Designing a nanobody against FtsK

The starting design is a 120-residue nanobody that sits against a helix and a neighbouring strand of the DNA translocase FtsK from Bacillota. All structures and binding outcomes here are computed predictions, and none comes from an experiment.

The target, possibly a single domain of the protein: MFIFFKRRFWNSGILDETFKSFCIGANVESAVVGTSITKYEIKLATGTKVSRVVNLSDDLALALAAKDTRIEAPIPGKSLVGVDIPNA

The starting nanobody: EVQLVESGGGLVQPGGSLRLSCTTSTSISSLDAVGWYRQAPGKQRELVASIVNNRIPVYADSMKGRFTISRDNARNTVFLEMNNLTTEDTAVYYCNARLEINPDKDPDYWGQGTQVTVSS

Folding the sequences together gives this model.
Amino acid sequence: MFIFFKRRFWNSGILDETFKSFCIGANVESAVVGTSITKYEIKLATGTKVSRVVNLSDDLALALAAKDTRIEAPIPGKSLVGVDIPNA
Amino acid sequence: EVQLVESGGGLVQPGGSLRLSCTTSTSISSLDAVGWYRQAPGKQRELVASIVNNRIPVYADSMKGRFTISRDNARNTVFLEMNNLTTEDTAVYYCNARLEINPDKDPDYWGQGTQVTVSS
């Protein structure tokens, strides 16, 4: 059973719904699965302030039932925001 | 039941490229996840790449940049483009699909696998 990978697929959907419920023009563009964390790469709609995603960090942790979240805004060299979720 | 048929495997030299195809018996847009796993001899099956929620590519970190997942919904086909291959990419590559990504309830559907061999 690949339960580890199933959880990361589930989380991408939760992130999109959370952004939608807070009326933030943001969506998951892709995800990268590492050994200890998964990085969700978030695309912001034109005119959406990065601070709106950064200020959501506690709500994202709650929605994902995650102990820690880390937001990288912006990801160096990309027009994307990173949300790092520990692999449990 | 979802049936998956892989093709495009074969023998390639290091530094080479291959494109794998997976054709599904149902509409790809009805699948919550469809993608690729691989299993090398003596190793556990591991994620390569998957398209989740019909739009979000998810990659294993070691594959990002070299491998690209894509799809053609009209042909019910998912592709894996593999570039700059090394001998460590030698494995059987499996197509995998899920109707629902809820971890508690959904069965996985698997293809028969296609062999990729990287050798000089």
């Amino acid at each position: 059973m690949f339960i580890f990978f199933k959880r990361r697929f589930w989380n991408s959907g939760i992130l999109d719904e959370t952004f939608k419920s807070f009326c933030i023009g943001a969506n998951v563009e892709s995800a990268v699965v590492g050994t200890s964390i998964t990085k969700y790469e978030i695309k912001l709609a034109t005119g959406t302030k990065v601070s709106r995603v950064v200020n959501l960090s506690d709500d994202l942790a709650l929605a994902l039932a995650a102990k820690d979240t880390r937001i990288e805004a912006p990801i160096p060299g990309k027009s994307l925001v990173g949300v790092d979720i520990p692999n449990a | 039941e979802v049936q998956l048929v892989e093709s495009g495997g074969g023998l390639v030299q290091p530094g080479g490229s291959l494109r794998l195809s997976c054709t599904t018996s149902t509409s790809i847009s009805s699948l919550d996840a469809v993608g690729w796993y691989r299993q090398a001899p003596g190793k556990q099956r591991e994620l390569v790449a998957s398209i989740v929620n019909n739009r979000i590519p998810v990659y294993a970190d070691s594959m990002k940049g070299r491998f690209t997942i894509s799809r053609d919904n009209a042909r019910n086909t998912v592709f894996l483009e593999m570039n700059n291959l090394t001998t460590e990419d030698t494995a059987v590559y499996y197509c995998n699909a899920r109707l629902e990504i809820n971890p508690d309830k959904d069965p996985d559907y698997w293809g028969q696998g296609t062999q990729v061999t990287v050798s000089s």

Numbering runs sequentially along each chain and follows no antibody scheme. On the helix, target Phe9 is surrounded by binder Ala33, Ser50, Val52, Val58 and Ile101, while framework residues cover target Phe2 and Phe5. Along the strand, binder Pro57, Tyr59 and Asp61 hydrogen-bond backbone to backbone with target Ala31 and Val33. Each step alters the template, meaning the best design so far.

Q: Step 1 makes two binder substitutions in CDR2, Arg55 to Lys and Pro57 to Gln. Arg55 forms a salt bridge with target Asp16 and a hydrogen bond to the Val28 backbone, while Pro57 rests on target Ser30 and pairs with the Ala31 backbone. What follows?

A: The variant is expected to be a weaker binder, and it has no reliable modelled pose. Lysine may not reproduce arginine's hydrogen bonds, and glutamine lacks proline's rigidity, but the two effects cannot be separated.

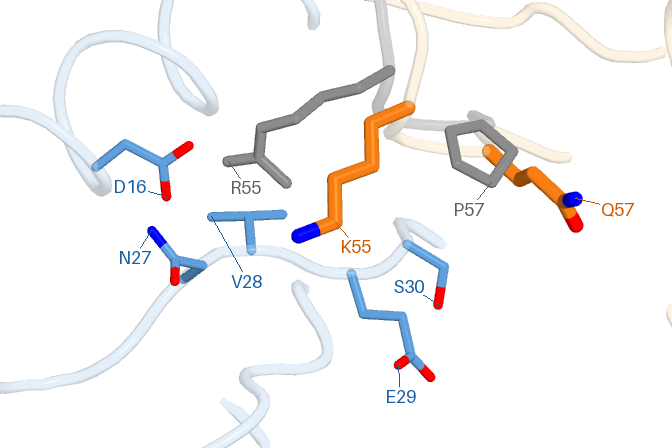
Binder Arg55 to Lys and Pro57 to Gln, with old side chains in gray, new ones in orange, and target Asp16 and Asn27 through Ser30 in blue. Throughout, dashed lines are the polar contacts of just the one model drawn; a bond that most other predictions lack is treated as absent in the text.

Q: Binder Ile56 lies against target Val28 and Ser30. What happens when step 2 changes Ile56 to Lys?

A: A much weaker binder is expected, with no dependable placement on the target. A flexible, charged side chain is probably a poor replacement for a branched hydrocarbon beside Val28.

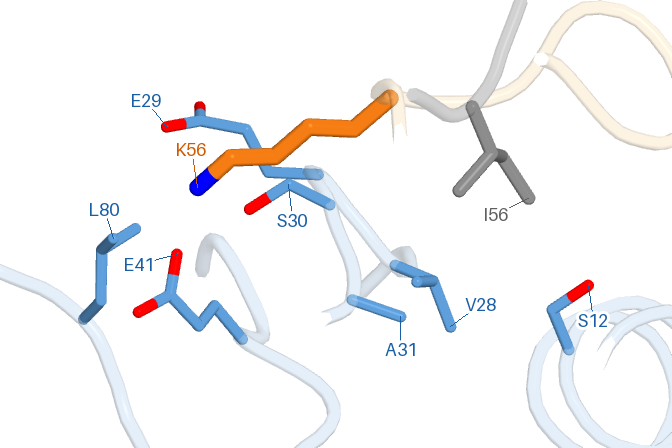
Binder Ile56 to Lys, overlaid on the template's pose, near target Val28, Glu29 and Ser30.

Q: Step 3 changes binder Val52 to Arg, where the valine touches target Phe9. How does it fare?

A: This design is expected to be a far weaker binder, and its position is uncertain. The space beside the aromatic ring likely cannot accommodate a long, charged residue.

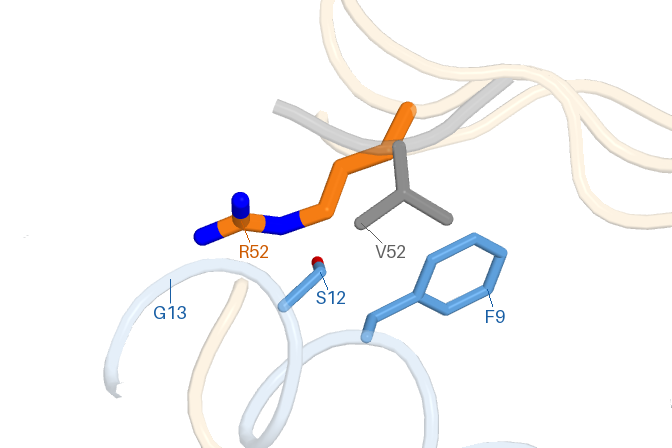
Binder Val52 to Arg, with target Phe9, Ser12 and Gly13.

Q: Step 4 changes binder Arg55 to Gln, replacing the partner of target Asp16 and the Val28 backbone. What is the effect?

A: The prediction is a much weaker binder, without a settled pose. Glutamine can donate hydrogen bonds but is shorter and neutral, so losing the salt bridge is a plausible cause.

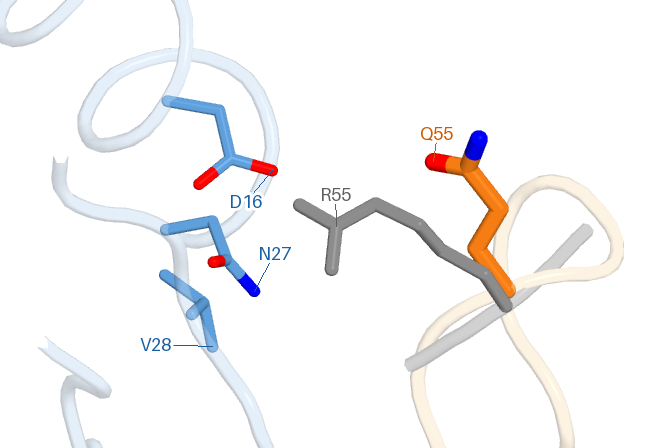
Binder Arg55 to Gln, with target Asp16, Asn27 and Val28.

Q: At the same contact with target Asp16 and Val28, what does binder Arg55 to Trp do in step 5?

A: It is expected to give a weaker binder, though the loss is smaller than with glutamine. No trustworthy pose emerges. The large ring may recover some packing, but it cannot supply a positive charge.

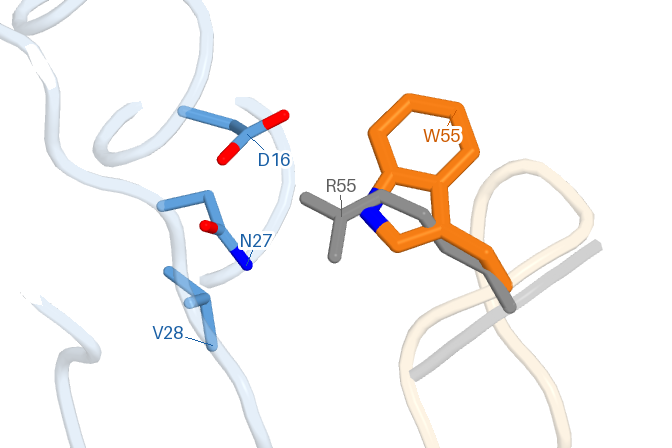
Binder Arg55 to Trp, beside target Asp16, Asn27 and Val28.

Q: Binder Tyr59 pairs through its backbone with target Ala31 and Val33. What comes of Tyr59 to Asn in step 6?

A: The result is expected to be a stronger binder and becomes the template. Asn59 keeps the backbone bonds, which do not require a tyrosine ring. Binder Lys64 loses its contact with target Val32 and its salt bridge to Glu41, but also leaves the vicinity of target Lys78. Relief of that repulsion may help, although these mixed changes do not clearly explain the gain.

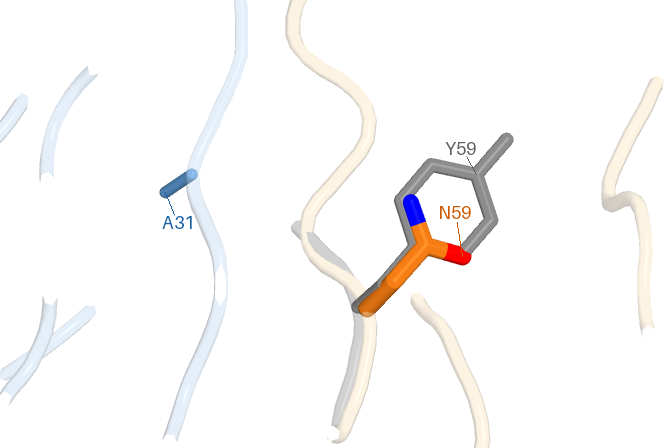
Binder Tyr59 to Asn, with target Ala31.

Q: Binder Asp106, in CDR3, has no lasting contact with the target. Does Asp106 to Gly matter in step 7?

A: Yes, a stronger binder is expected, and Gly106 joins Asn59 in the template. The glycine makes no consistent contact here either, so the interface offers no direct explanation. Added flexibility or the removal of a charge might help the loop settle.

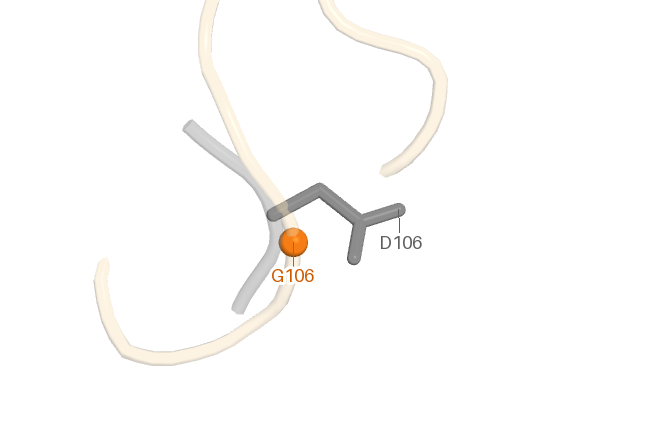
Binder Asp106 to Gly, with no target residue near enough to draw.

Q: Step 8 changes binder Ile56 to Asn, at the contact with target Val28 and Ser30. How does it compare with the template?

A: It is expected to be a much weaker binder and cannot be placed reliably. Since both asparagine and lysine do poorly, this position probably depends on nonpolar packing.

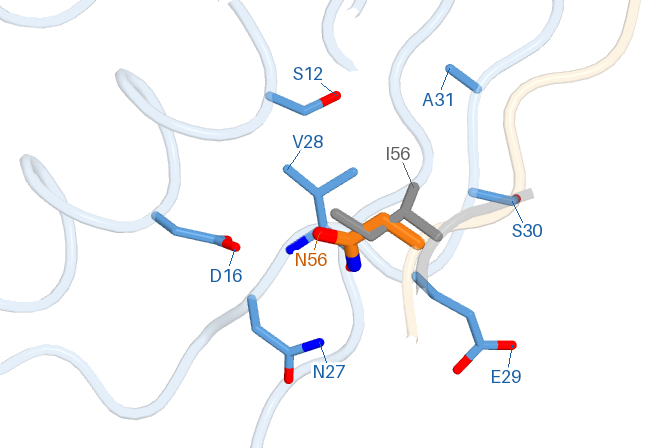
Binder Ile56 to Asn, with target residues including Val28, Ser30 and Ala31.

Q: Binder Ser50 sits against target Phe9. What does step 9, Ser50 to Asn, bring?

A: A far weaker binder is predicted, with no well-defined pose. The larger amide may crowd the space that receives Phe9.

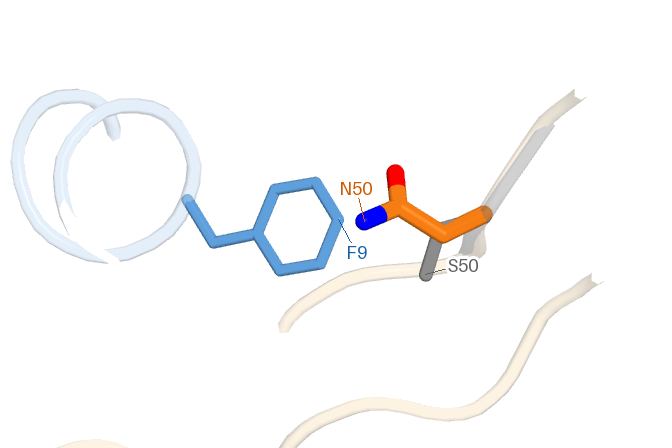
Binder Ser50 to Asn, overlaid on the template's pose, beside target Phe9.

Q: Binder Ile101, in CDR3, touches target Phe9 and Trp10. What is the outcome of Ile101 to Asn in step 10?

A: This variant is expected to be a stronger binder, so Asn101 is carried forward. It touches the same rings, while binder Pro103 loses a contact it had with target Lys6. The site appears to tolerate a polar residue, but the contacts leave the improvement unexplained.

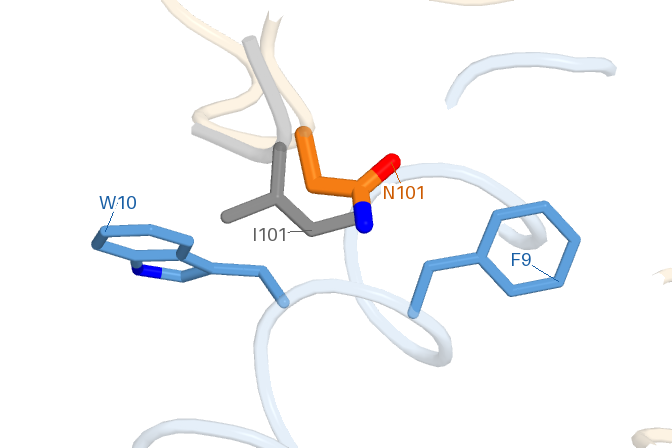
Binder Ile101 to Asn, with target Phe9 and Trp10.

Q: Step 11 changes binder Pro57 to Leu. The proline meets target Ser30 and bonds to the Ala31 backbone. What results?

A: The expectation is a much weaker binder, whose placement is unresolved. Proline's ring may hold the backbone in a shape suited to strand pairing, which would also fit step 1.

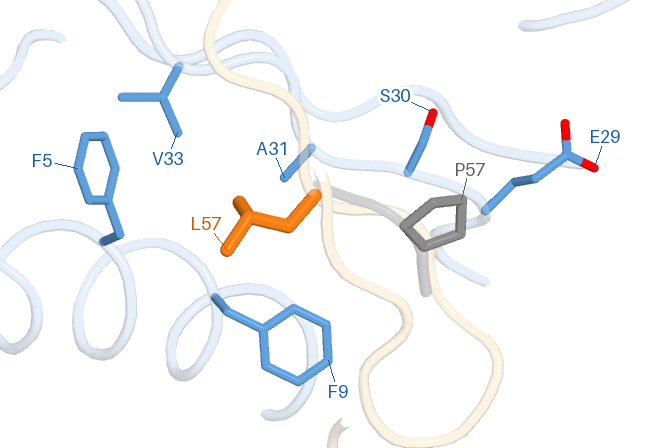
Binder Pro57 to Leu, with target residues including Glu29, Ser30 and Ala31.

Q: Step 12 changes binder Ser50 to Ala, again at the contact with target Phe9. How does this compare?

A: It is expected to be about as strong a binder as the template, which keeps Ser50. Alanine still touches Phe9. Together with the asparagine result, this suggests that small size matters more than the hydroxyl group.

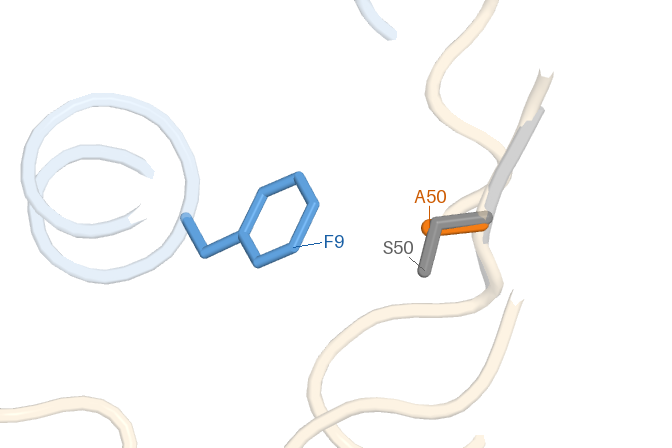
Binder Ser50 to Ala, beside target Phe9.

Q: Binder Val52 also borders target Phe9. What happens with Val52 to Thr in step 13?

A: The design is expected to be a far weaker binder. Thr52 only grazes Phe9, binder Leu47 loses its contact with that ring, and binder Arg55 loses its bonds to target Asp16 and Val28. Threonine has nearly valine's shape, so replacing a methyl with a hydroxyl seems enough to loosen both this hydrophobic cluster and its neighbours.

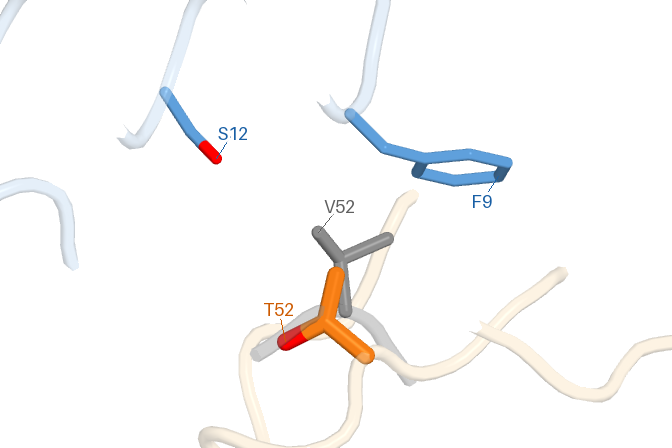
Binder Val52 to Thr, with target Phe9 and Ser12.

Q: Binder Asn102 lies against target Trp10. What does step 14, Asn102 to Leu, do?

A: A weaker binder is expected. Leucine still meets Trp10, but binder Arg45 parts from target Phe2, and binder Leu47 from target Phe9. Fitting the leucine may shift the nanobody at the expense of its framework contacts.

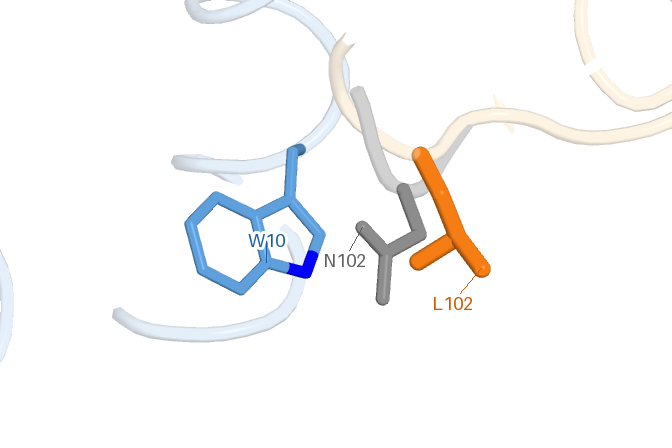
Binder Asn102 to Leu, with target Trp10.

Q: Binder Arg98 touches target Lys6, and both are positively charged. What follows from Arg98 to His in step 15?

A: The variant is expected to be a stronger binder, and His98 enters the template. It contacts target Lys6 and Phe9. The backbones of binder Glu100 and Lys105 gain hydrogen bonds to Lys6, and binder Pro103 reaches target Arg7. A smaller, mostly neutral histidine probably removes the repulsion and lets CDR3 close around the lysine.

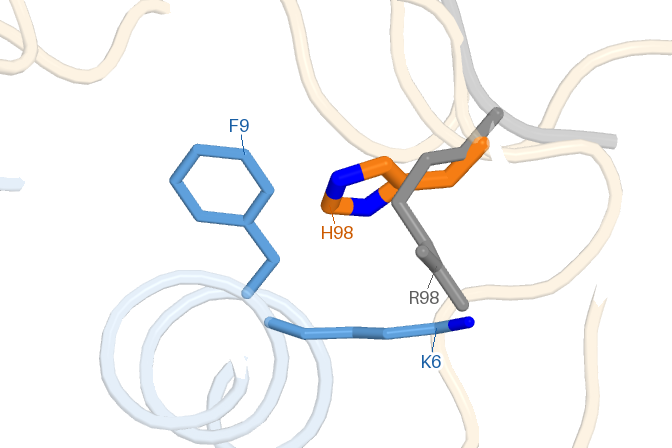
Binder Arg98 to His, with target Lys6 and Phe9.

Q: Step 16 combines binder Val58 to Phe with Asn101 to Ile, which restores the starting residue there. Val58 touches target Phe9 and Ala31, and Asn101 touches target Phe9 and Trp10. How does the pair fare?

A: Together they are expected to make a stronger binder, and both are kept. Phe58 reaches target Arg8, Phe9 and Ser12 on the helix and Ala31, Val33 and Tyr40 on the strands, while Ile101 retains the contacts of Asn101. Target Lys6 gains a hydrogen bond with the backbone of binder Asn102 but loses its salt bridge to binder Asp108. The new ring plausibly fills a groove between helix and sheet, though neither substitution is tested alone on this template.

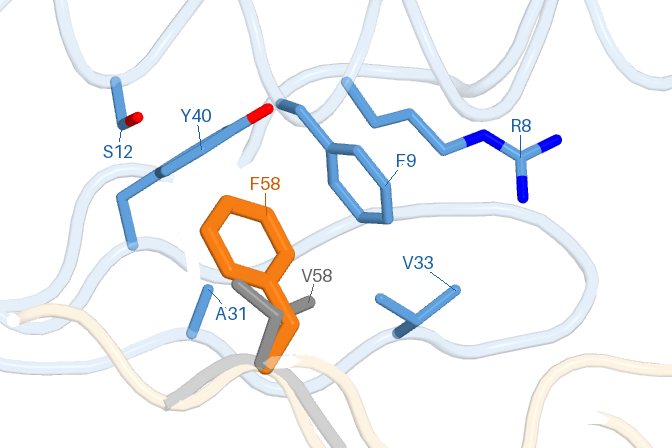
Binder Val58 to Phe, among target Arg8, Phe9, Ser12, Ala31, Val33 and Tyr40.

Q: Binder Ile56 still rests on target Val28 and Ser30. What is the effect of Ile56 to Ser in step 17?

A: It is expected to yield a much weaker binder, with no convincing pose, and the template is unchanged. Like lysine and asparagine, serine probably cannot replace isoleucine's hydrophobic surface.

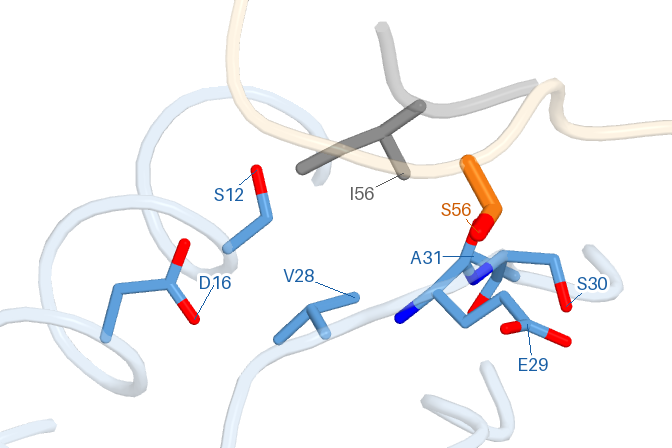
Binder Ile56 to Ser, overlaid on the template's pose, near target Val28, Ser30 and Ala31.

The best design overall is the template from step 16, which is expected to be a far stronger binder than the start and has a confidently modelled interface. It carries Val58 to Phe, Tyr59 to Asn, Arg98 to His and Asp106 to Gly, with position 101 back at isoleucine.

Its sequence: EVQLVESGGGLVQPGGSLRLSCTTSTSISSLDAVGWYRQAPGKQRELVASIVNNRIPFNADSMKGRFTISRDNARNTVFLEMNNLTTEDTAVYYCNAHLEINPDKGPDYWGQGTQVTVSS

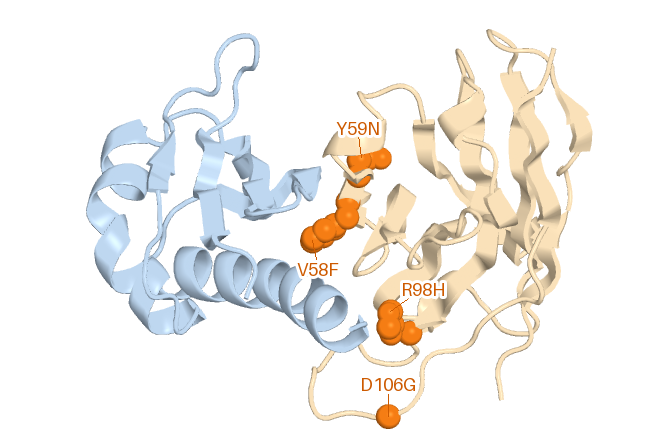
The whole final complex, with the target in pale blue, the binder in pale orange and the side chains that differ from the start as orange spheres.

The predictions favor a binder that encloses target Phe9 in a snug, largely nonpolar pocket, with a small residue such as Ser or Ala at binder position 50 and Val at 52. Phe at 58, introduced alongside Ile101, spans the target's helix and sheet, while position 101 accepts either Ile or Asn. Binder Tyr37, Arg45, Leu47 and Trp110 cover target Phe2 and Phe5, though no step tests them.

Along the target strand, the predictions favor binder Arg55 to reach target Asp16 and the Val28 backbone, hydrophobic Ile at 56, rigid Pro at 57, and Asn over Tyr at 59. Near target Lys6 they favor His at binder position 98 and Gly at 106, in a loop whose backbone hydrogen-bonds to that lysine at positions 102, 105 and 106 in the best design. The binder substitutions they advise against are added bulk at 50, polar or charged residues at 52 and 56, replacement of Arg55 or Pro57, and Leu at 102, along with keeping a positive charge at 98 beside target Lys6.